# Editing a minibinder against an exosome protein

The target is an exosome protein from Candidatus Verstraetearchaeota.

Target sequence: MISSLSLSTITHATEDPEKVKAALLNLLPKDLRTSITINQTSAKGHHGNPIILLNFEISDPESAKEVFSHILRSLPHTELSQIHDQLNLFYDGKSALFLRIDKQSAYLGSLRLSPSDDVIKLRVNFTRGDPSSISRFISSHLS

Starting binder sequence: DIEIEVEVINKGKKNIRIIFKIWIDGEKFTFDFRLNEKESDEFKKKLKKVFKEHGYKLDIDIKLDGNIVDIEIEIEPA

Structure prediction before any mutation:
């Protein structure tokens, strides 16, 4: 079902890169935070305003499932219900589910969906992207 | 108009693969290489050629610092 998971965000010039990394790591269970490899890509154009991309991928299906479950359990129930009830807004209909997590809240240790552009982007990849199976997995985290 | 996506896949401590995607003026280029001296140098050479063909000078550095793959890119008009 779940094959892999990736998290990404952008560090703007006005932000502390270490705080943005901490926000990203807060989406993980504590036991996985030290074992991942982070990509940090900085790009600077002629005008001198650098953008720093931070991301990592979890390629182990069991670890990816653990991370996705951790995130689902950490969201407010109303937001988890929204994902379940409006799955077509988050699932691309093929192989991937996308969530946008508020960066500031994540730094403070609280996970919240956000419609803004300044977010942590979660991509969950599926080997067999059946909407019914995905919906059932999500609903098993509602209580 | 330049967009970059980077994906880092760690299959083990010695086996890190990088998928580097770049769009230059709508044209997409994809590079898939292992993070080692030989393949990284080949990637840098190919990427510099692509940028030069589009009128840019590229400076690029790739480092592994602990658990961080650090890619630094500077782009200037040629």
């Amino acid at each position: 079902m779940i094959s892999s998971l990736s998290l990404s965000t952008i560090t703007h010039a006005t932000e502390d890169p270490e705080k943005v990394k901490a926000a990203l790591l807060n989406l993980l269970p504590k036991d996985l935070r030290t074992s991942i490899t982070i990509n940090q890509t900085s790009a600077k154009g002629h005008h001198g305003n650098p953008i720093i991309l931070l991301n990592f991928e979890i390629s182990d299906p069991e670890s990816a499932k653990e991370v996705f479950s951790h995130i689902l359990r950490s969201l407010p129930h109303t937001e988890l219900s929204q994902i379940h009830d409006q799955l077509n807004l988050f699932y691309d209909g093929k192989s991937a589910l996308f969530l946008r997590i508020d960066k500031q809240s994540a730094y403070l240790g609280s996970l919240r969906l956000s419609p803004s552009d300044d977010v942590i982007k979660l991509r969950v990849n599926f080997t067999r992207g059946d909407p019914s199976s995905i919906s059932r997995f999500i609903s098993s985290h509602l209580s | 108009d330049i967009e970059i996506e980077v994906e880092v896949i760690n299959k083990g401590k010695k086996n890190i693969r990088i998928i580097f995607k770049i769009w230059i003026d709508g044209e997409k280029f994809t590079f898939d290489f292992r993070l080692n001296e030989k393949e990284s140098d080949e990637f840098k050479k190919k990427l510099k050629k692509v940028f030069k063909e589009h009128g840019y000078k590229l400076d690029i550095d790739i480092k592994l610092d602990g658990n961080i793959v650090d890619i630094e890119i500077e782009i200037e008009p040629a």

All structures and effects on binding here are computed, not measured, and reflect how a model judges each predicted interface.

## Round 1: Glu72→Asp, Glu74→Asp, Ile75→Arg

On the binder's fifth strand, Glu72 and Glu74 graze target Ser42 and Lys44, while Ile75 hydrogen-bonds backbone to backbone with Lys44. What follows from shortening both acids and putting arginine at 75?

Result: The predicted effect is negative, and the starting design remains the running best. The variant has no reliable placement on the target. Arginine may be unwelcome beside the positive Lys44, but its effect is not isolated.

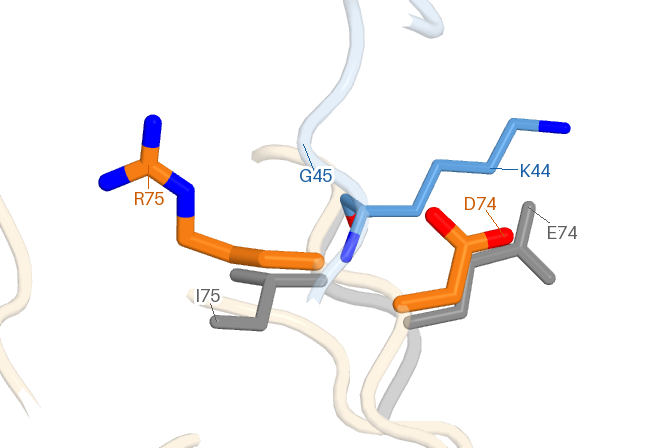
Ile75→Arg and Glu74→Asp are overlaid on the earlier pose near target Lys44 and Gly45, with old side chains gray, new ones orange and target residues blue. Only one of the repeated predictions is pictured each time, with dashes for its possible hydrogen bonds; the description keeps to bonds found in a majority of the models.

## Round 2: Ile73→Asp, Pro77→Tyr

Binder Ile73 pairs with the backbone of target Ser42 and Lys44 and rests on Ala43, while Pro77 leans on target His46. How do an acid and an aromatic ring fare here?

Result: Predicted affinity falls, so neither edit stays. The model cannot dock this variant with confidence. Aspartate is charged and forms strands poorly, which could disturb both packing and pairing.

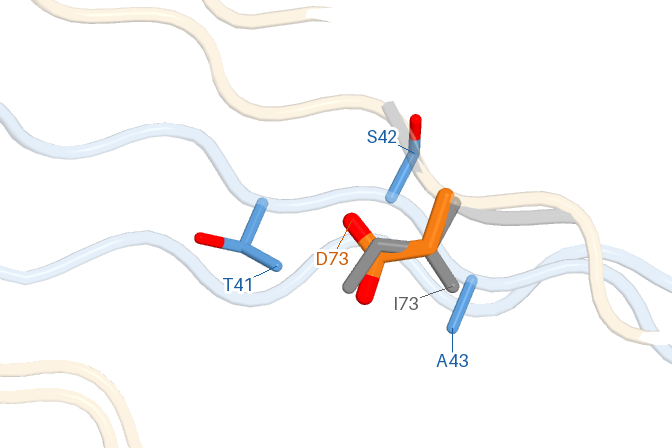
Ile73→Asp is overlaid on the earlier pose beside target Thr41, Ser42 and Ala43.

## Round 3: Ile16→Gln, Ile75→Ser

Ile16, on the binder's second strand, brushes target Thr37, and Ile75 pairs with target Lys44. What if both become polar?

Result: The pair is dropped, as its predicted effect is negative. No dependable pose emerges. Losing these hydrophobic, strand-favoring side chains may loosen the binder's own sheet.

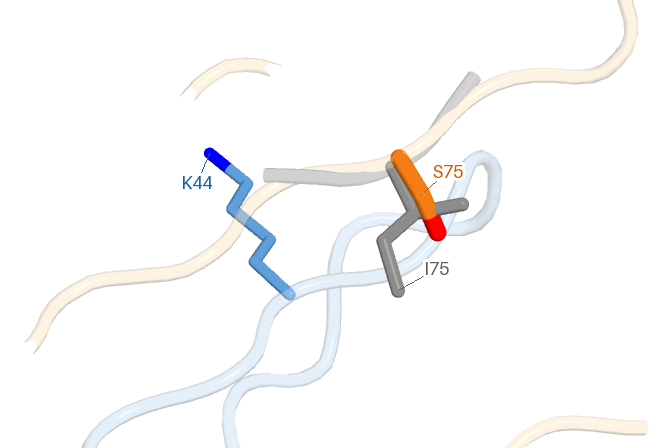
Ile75→Ser is laid onto the earlier pose next to target Lys44.

## Round 4: Asn67→His, Glu74→Pro

Binder loop residue Asn67 bonds through its backbone to target Ile38, and Glu74 skims target Lys44. What do histidine and proline do?

Result: Predicted affinity falls and the running best stands. The new contacts are uncertain. Proline lacks a backbone amide hydrogen and tends to interrupt strands, making it a plausible cause, though histidine may contribute.

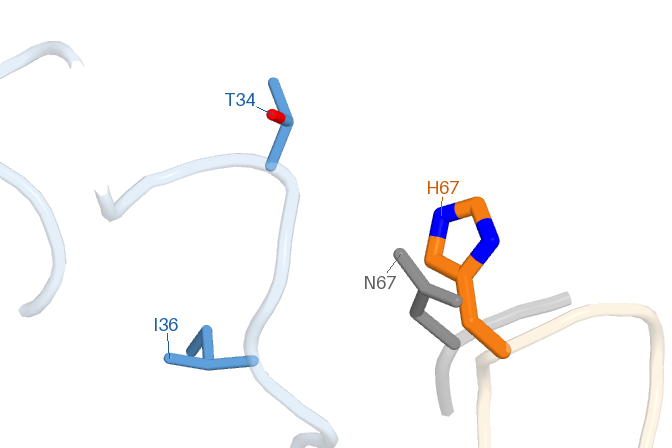
Asn67→His is superimposed on the earlier pose near target Thr34 and Ile36.

## Round 5: Ile68→Gln, Ile73→Arg, Glu74→Met

Binder Ile68 lightly touches target Lys21, Ile38 and Gln40. Ile73 pairs with the target strand over Ala43, and Glu74 just reaches target Lys44. How does the interface take glutamine, arginine and methionine?

Result: The predicted effect is negative, and all three are discarded. With no trustworthy pose, one can only suspect that long polar side chains substitute poorly for the isoleucines.

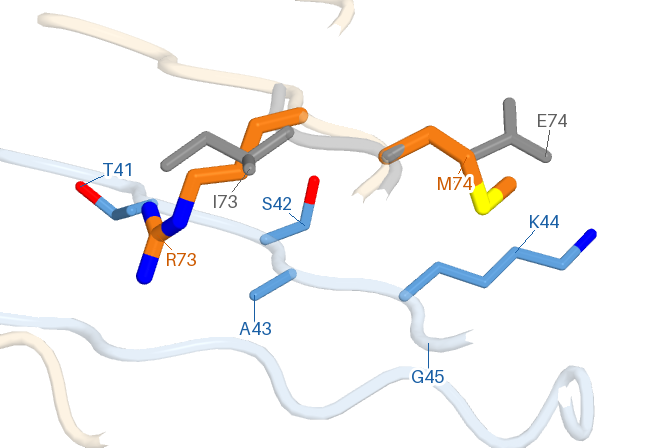
Ile73→Arg and Glu74→Met are overlaid on the earlier pose along target Thr41 through Gly45.

## Round 6: Asn67→Trp, Asp70→Asn, Ile73→Val

Binder Asn67 pairs with target Ile38, Asp70 grazes target Gln40, and Ile73 covers target Ala43. What comes of enlarging the first, neutralizing the second and trimming the third?

Result: Predicted affinity falls, so nothing carries forward. The binder's placement is unresolved. Tryptophan might crowd the loop, or valine might cover Ala43 less well.

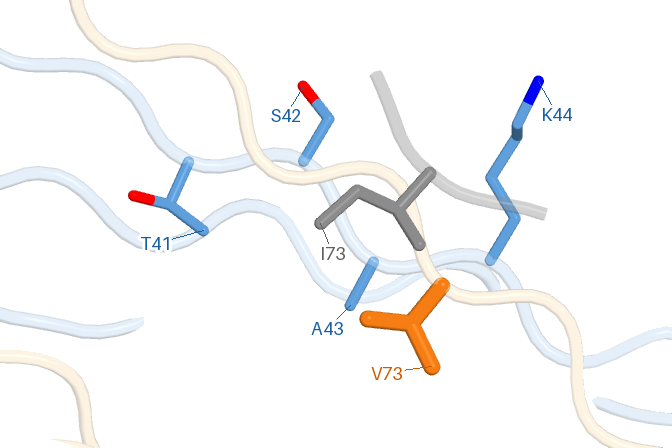
Ile73→Val appears with target Thr41, Ser42, Ala43 and Lys44.

## Round 7: Val8→Arg, Val69→Tyr

Val8, on the binder's first strand, sits against target Asn39, and Val69 pairs with the backbone of target Ile38 and Gln40. What happens when both grow much larger?

Result: The edits have a negative predicted effect and are set aside. No convincing complex forms in the model, perhaps because there is little room for bulk around Asn39.

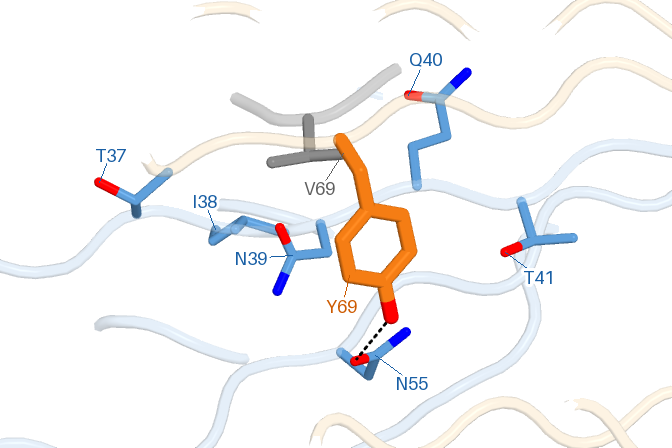
Val69→Tyr is shown with target Thr37 through Thr41 and Asn55.

## Round 8: Glu7→Asp, Glu74→Arg

Binder Glu7 lies near the like charge of target Glu57, while Glu74 brushes target Lys44. What is the effect of shortening one and reversing the other's charge?

Result: Predicted affinity falls, leaving the running best unchanged. The pose is too uncertain to read. Aspartate keeps the negative charge near Glu57, and arginine may add repulsion from Lys44.

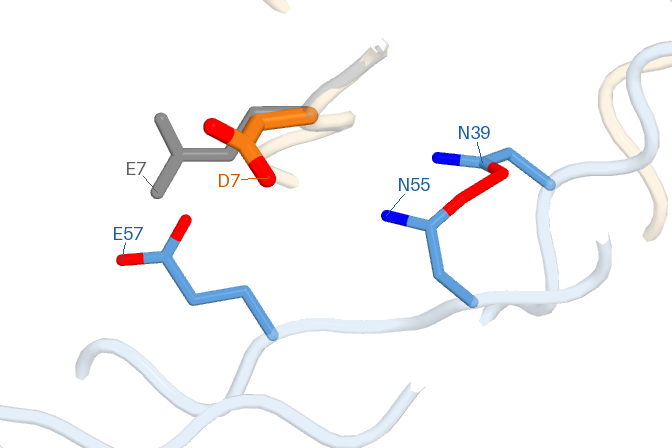
Glu7→Asp is drawn beside target Asn39, Asn55 and Glu57.

## Round 9: Asp70→Thr, Glu72→Ala

Binder Asp70 and Glu72 make only glancing contact with target Gln40 and Ser42. Does replacing these acids with neutral residues matter?

Result: The predicted effect is negative, and both acids stay. The model settles on no firm pose, and such faint original contacts do not explain the loss.

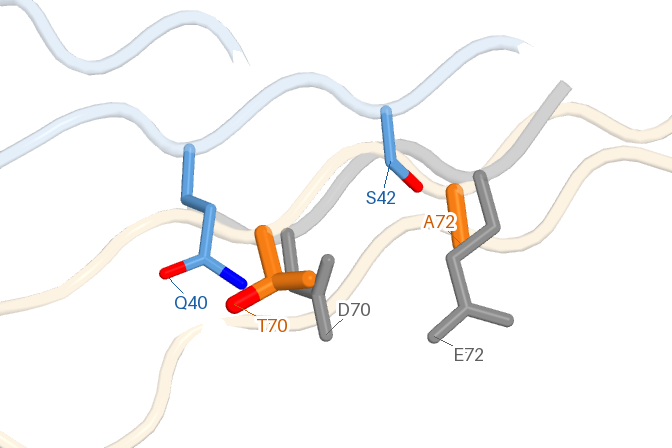
Asp70→Thr and Glu72→Ala appear with target Gln40 and Ser42.

## Round 10: Ile9→Val, Ile71→Thr

Binder Ile9 skims target Ser59. Ile71 pairs with the backbone of target Gln40 and Ser42 and presses on Thr41. How do smaller, still beta-branched residues compare?

Result: Predicted affinity rises sharply, and this variant becomes the running best. Val9 packs against target Glu57, while Thr71 keeps the old contacts. Binder Val6 and Val8 gain backbone hydrogen bonds to target Asn39 and Glu57, respectively. Binder Asn10 gains packing against target Ile36 but loses a hydrogen bond to Thr37.

Smaller side chains that still favor strands may let the binder seat more closely, although neither edit can be credited alone.

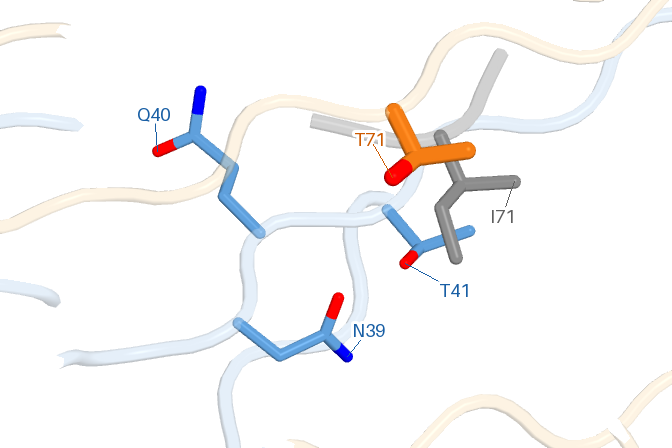
Ile71→Thr is shown beside target Asn39, Gln40 and Thr41.

## Round 11: Val8→Ala, Asp70→Phe, Pro77→Leu

Binder Val8 now rests on target Thr37 and Asn39 and pairs with Glu57. Asp70 and Pro77 graze target Gln40 and His46. What do alanine, phenylalanine and leucine bring?

Result: The predicted effect is strongly negative, so the round 10 design stays. Phe70 lies against Gln40, but Leu77 makes no lasting contact. Ala8 loses the Glu57 pairing and most of its packing, and binder Asn10 stops packing against target Ile36 and Thr37. The first strand seems to shift, which need not be alanine's doing.

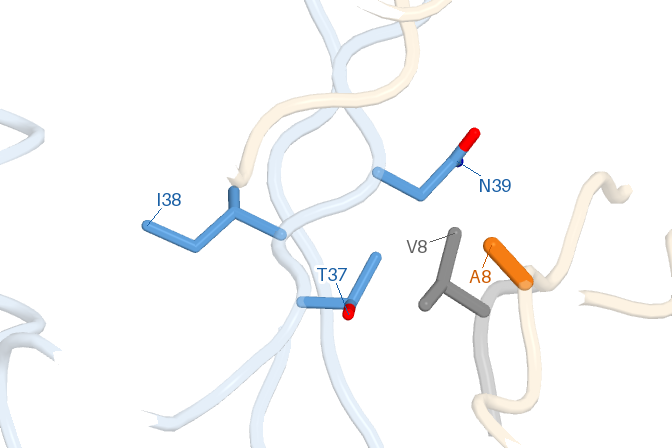
Val8→Ala is drawn with target Thr37, Ile38 and Asn39.

## Round 12: Val69→Ile, Thr71→Leu

Binder Val69 and Thr71 pair along the backbone of target Ile38, Gln40 and Ser42, with Thr71 against Thr41. What if both become larger and more hydrophobic?

Result: Predicted affinity falls steeply, and the edits are dropped. No reliable pose remains. Together with rounds 7 and 10, this suggests limited space along this face of the strand.

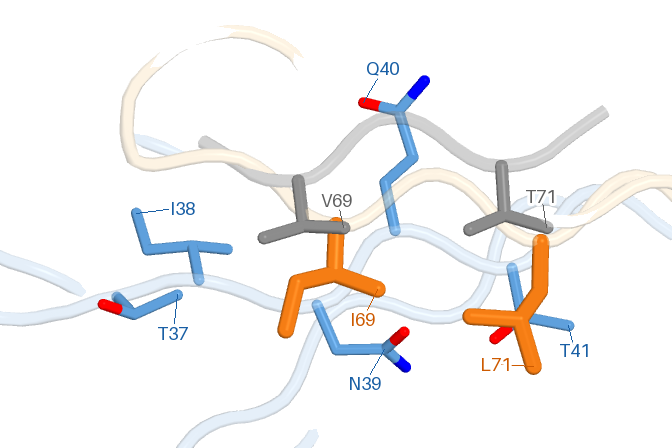
Thr71→Leu and Val69→Ile appear along target Thr37 through Thr41.

## Round 13: Glu7→Met, Asp70→Asn

Binder Glu7 still sits near the negative target Glu57, and Asp70 hardly reaches target Gln40. How does exchanging both for uncharged residues play out?

Result: The predicted effect is positive, and both edits enter the running best. Met7 lies across target Asn55, Phe56 and Glu57, while Asn70 hydrogen-bonds to Gln40. Relief of repulsion, added packing and an amide that can both donate and accept hydrogen bonds could each contribute.

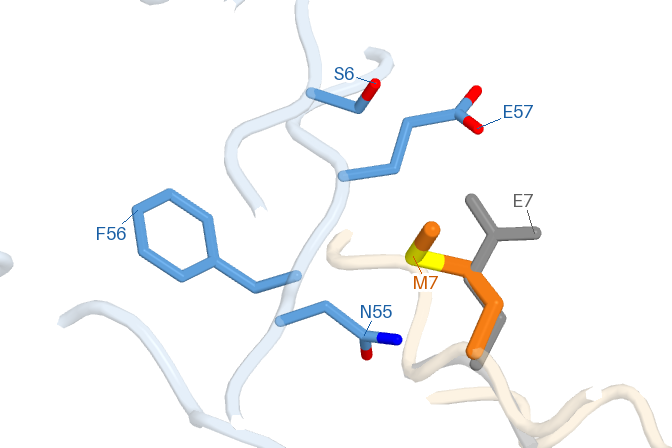
Glu7→Met is shown with target Ser6, Asn55, Phe56 and Glu57.

## Round 14: Val6→Ala, Val8→Asn, Ile16→Glu

Binder Val6 packs against target Asn39 and Thr41, Val8 against Thr37 and Asn39, and Ile16 against Thr37. What happens when this patch becomes less hydrophobic?

Result: There is a large fall in predicted affinity, and the running best holds. Asn8 keeps valine's contacts, but Ala6 loses its packing and its bond to Asn39, and Glu16 only brushes Thr37. Reduced nonpolar cover over the target strand is a likely cause.

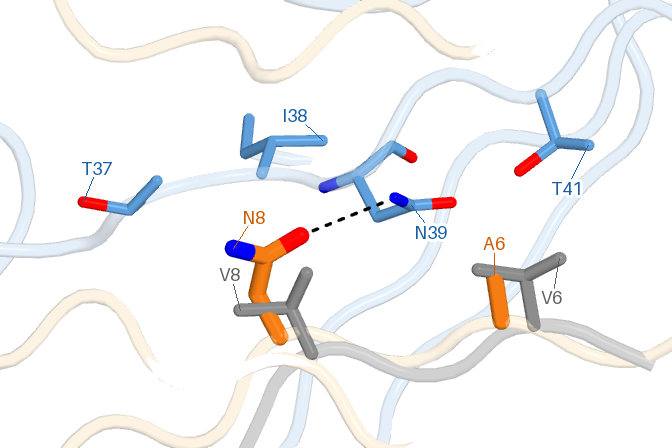
Val8→Asn and Val6→Ala are drawn beside target Thr37, Ile38, Asn39 and Thr41.

## Round 15: Asn10→Gln, Asn67→Gln

Binder Asn10 nestles against target Ile36 and Thr37 and hydrogen-bonds to the backbone of Thr37 and Glu57. Binder Asn67 bonds to the backbone of target Arg33 and Ile36. What does lengthening each by a carbon do?

Result: The predicted effect is strongly negative, so both asparagines stay. Gln10 gains a bond to target Ser35 but loses the Ile36 packing and the side-chain bond to Glu57's backbone. Gln67 keeps its bonds and adds contact with target Thr34. Asparagine at 10 may have just the reach to bridge the two target segments, though the edits are not separated.

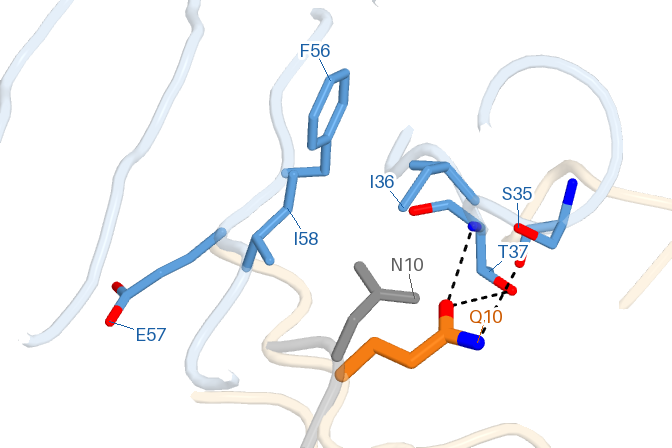
Asn10→Gln appears with target Ser35 through Thr37 and Phe56 through Ile58.

## Round 16: Met7→Glu, Ile18→Gln

Binder Met7 spans target Asn55 through Glu57, while Ile18 has no persistent target contact. What follows from restoring the acid at 7 and placing glutamine at 18?

Result: Predicted affinity is about unchanged, and the running best is retained. Glu7 again faces Glu57's like charge, Gln18 grazes target Asn39, and binder Ile73 loses its packing against target Ala43. Unless glutamine compensates, this suggests that round 13 owes more to Asn70 than to Met7.

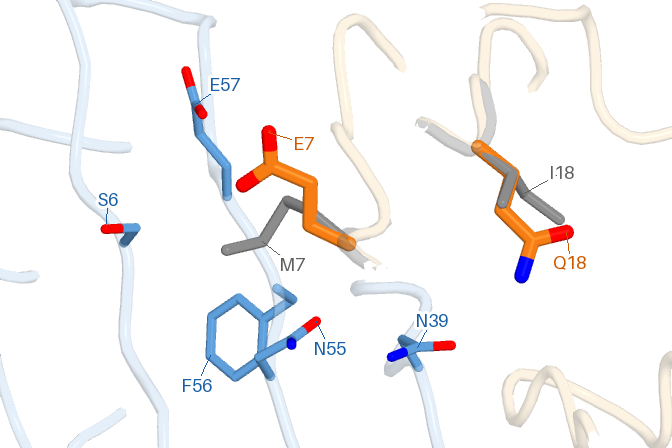
Met7→Glu and Ile18→Gln are shown with target Ser6, Asn39 and Asn55 through Glu57.

## Round 17: Val8→Ala, Ile16→Val, Ile73→Leu

Binder Val8 touches target Thr37 and Asn39, Ile16 meets Thr37, and Ile73 rests on target Ala43. What comes of trimming the first two and moving the branch on the third?

Result: Predicted affinity rises, and all three edits join the running best. Ala8 gives up packing against Thr37 but keeps Asn39 and the pairing with target Glu57. Val16 and Leu73 preserve their predecessors' contacts. Binder Met7, Val69 and Asn70 gain packing against target Ser6, Asn39 and Gln40, respectively, while binder Val6 loses its bond to Asn39 and Ile68 its packing against Gln40.

A slimmer, still nonpolar surface may settle more snugly. Val8→Ala also features in round 11's large predicted loss, so the accompanying residues probably matter.

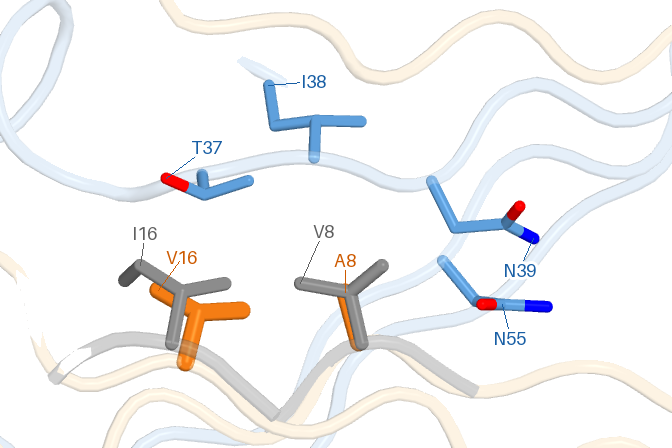
Val8→Ala and Ile16→Val appear beside target Thr37, Ile38, Asn39 and Asn55.

## Round 18: Ile18→Gln, Phe33→Tyr

Neither Ile18 nor Phe33, on the binder's second and third strands, touches the target consistently. Does adding polar groups there make a difference?

Result: The predicted effect is roughly neutral, and neither edit is kept. Gln18 hydrogen-bonds to target Asn39, while Tyr33 finds no stable target contact. Small gains may be offset by lost packing at binder Val6, Met7 and Asn70.

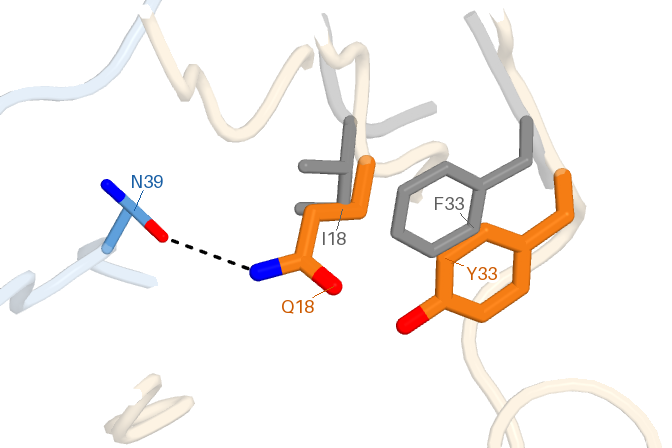
Ile18→Gln and Phe33→Tyr are drawn with target Asn39.

## The final design and what the target wants

The best design overall comes from round 17 and carries Glu7→Met, Val8→Ala, Ile9→Val, Ile16→Val, Asp70→Asn, Ile71→Thr and Ile73→Leu. Its interface is modelled with confidence, and its predicted affinity is far above that of the start.

Final binder sequence: DIEIEVMAVNKGKKNVRIIFKIWIDGEKFTFDFRLNEKESDEFKKKLKKVFKEHGYKLDIDIKLDGNIVNTELEIEPA

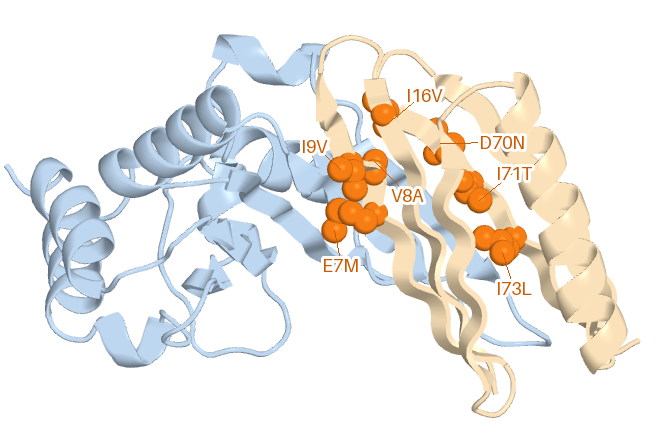
The final complex shows the target in pale blue and the binder in pale orange, with side chains that differ from the start as orange spheres.

The predictions favor a binder that pairs backbone to backbone with the target's strands. Binder positions 67, 69, 71, 73 and 75 run along target Ile38 through Lys44, while positions 8 and 10 pair with target Glu57 and Ser59.

Around those bonds, they favor side chains of modest size. Binder Val6, Ala8, Val16 and Val69 give nonpolar cover to target Thr37, Asn39 and Thr41. Binder Thr71 meets Thr41, Leu73 meets Ala43 and Val9 meets Glu57. Asparagine suits binder positions 10 and 67, where it reaches the target's backbone, and position 70, where it bonds to Gln40. Methionine at 7 packs well but appears dispensable.

The predictions disfavor variants with extra bulk at 69 and 71, charge at 73, proline within the pairing strand, longer amides at 10 and 67, or a less hydrophobic patch at 6, 8 and 16. Because every edit comes in a combination, each of these preferences remains an inference.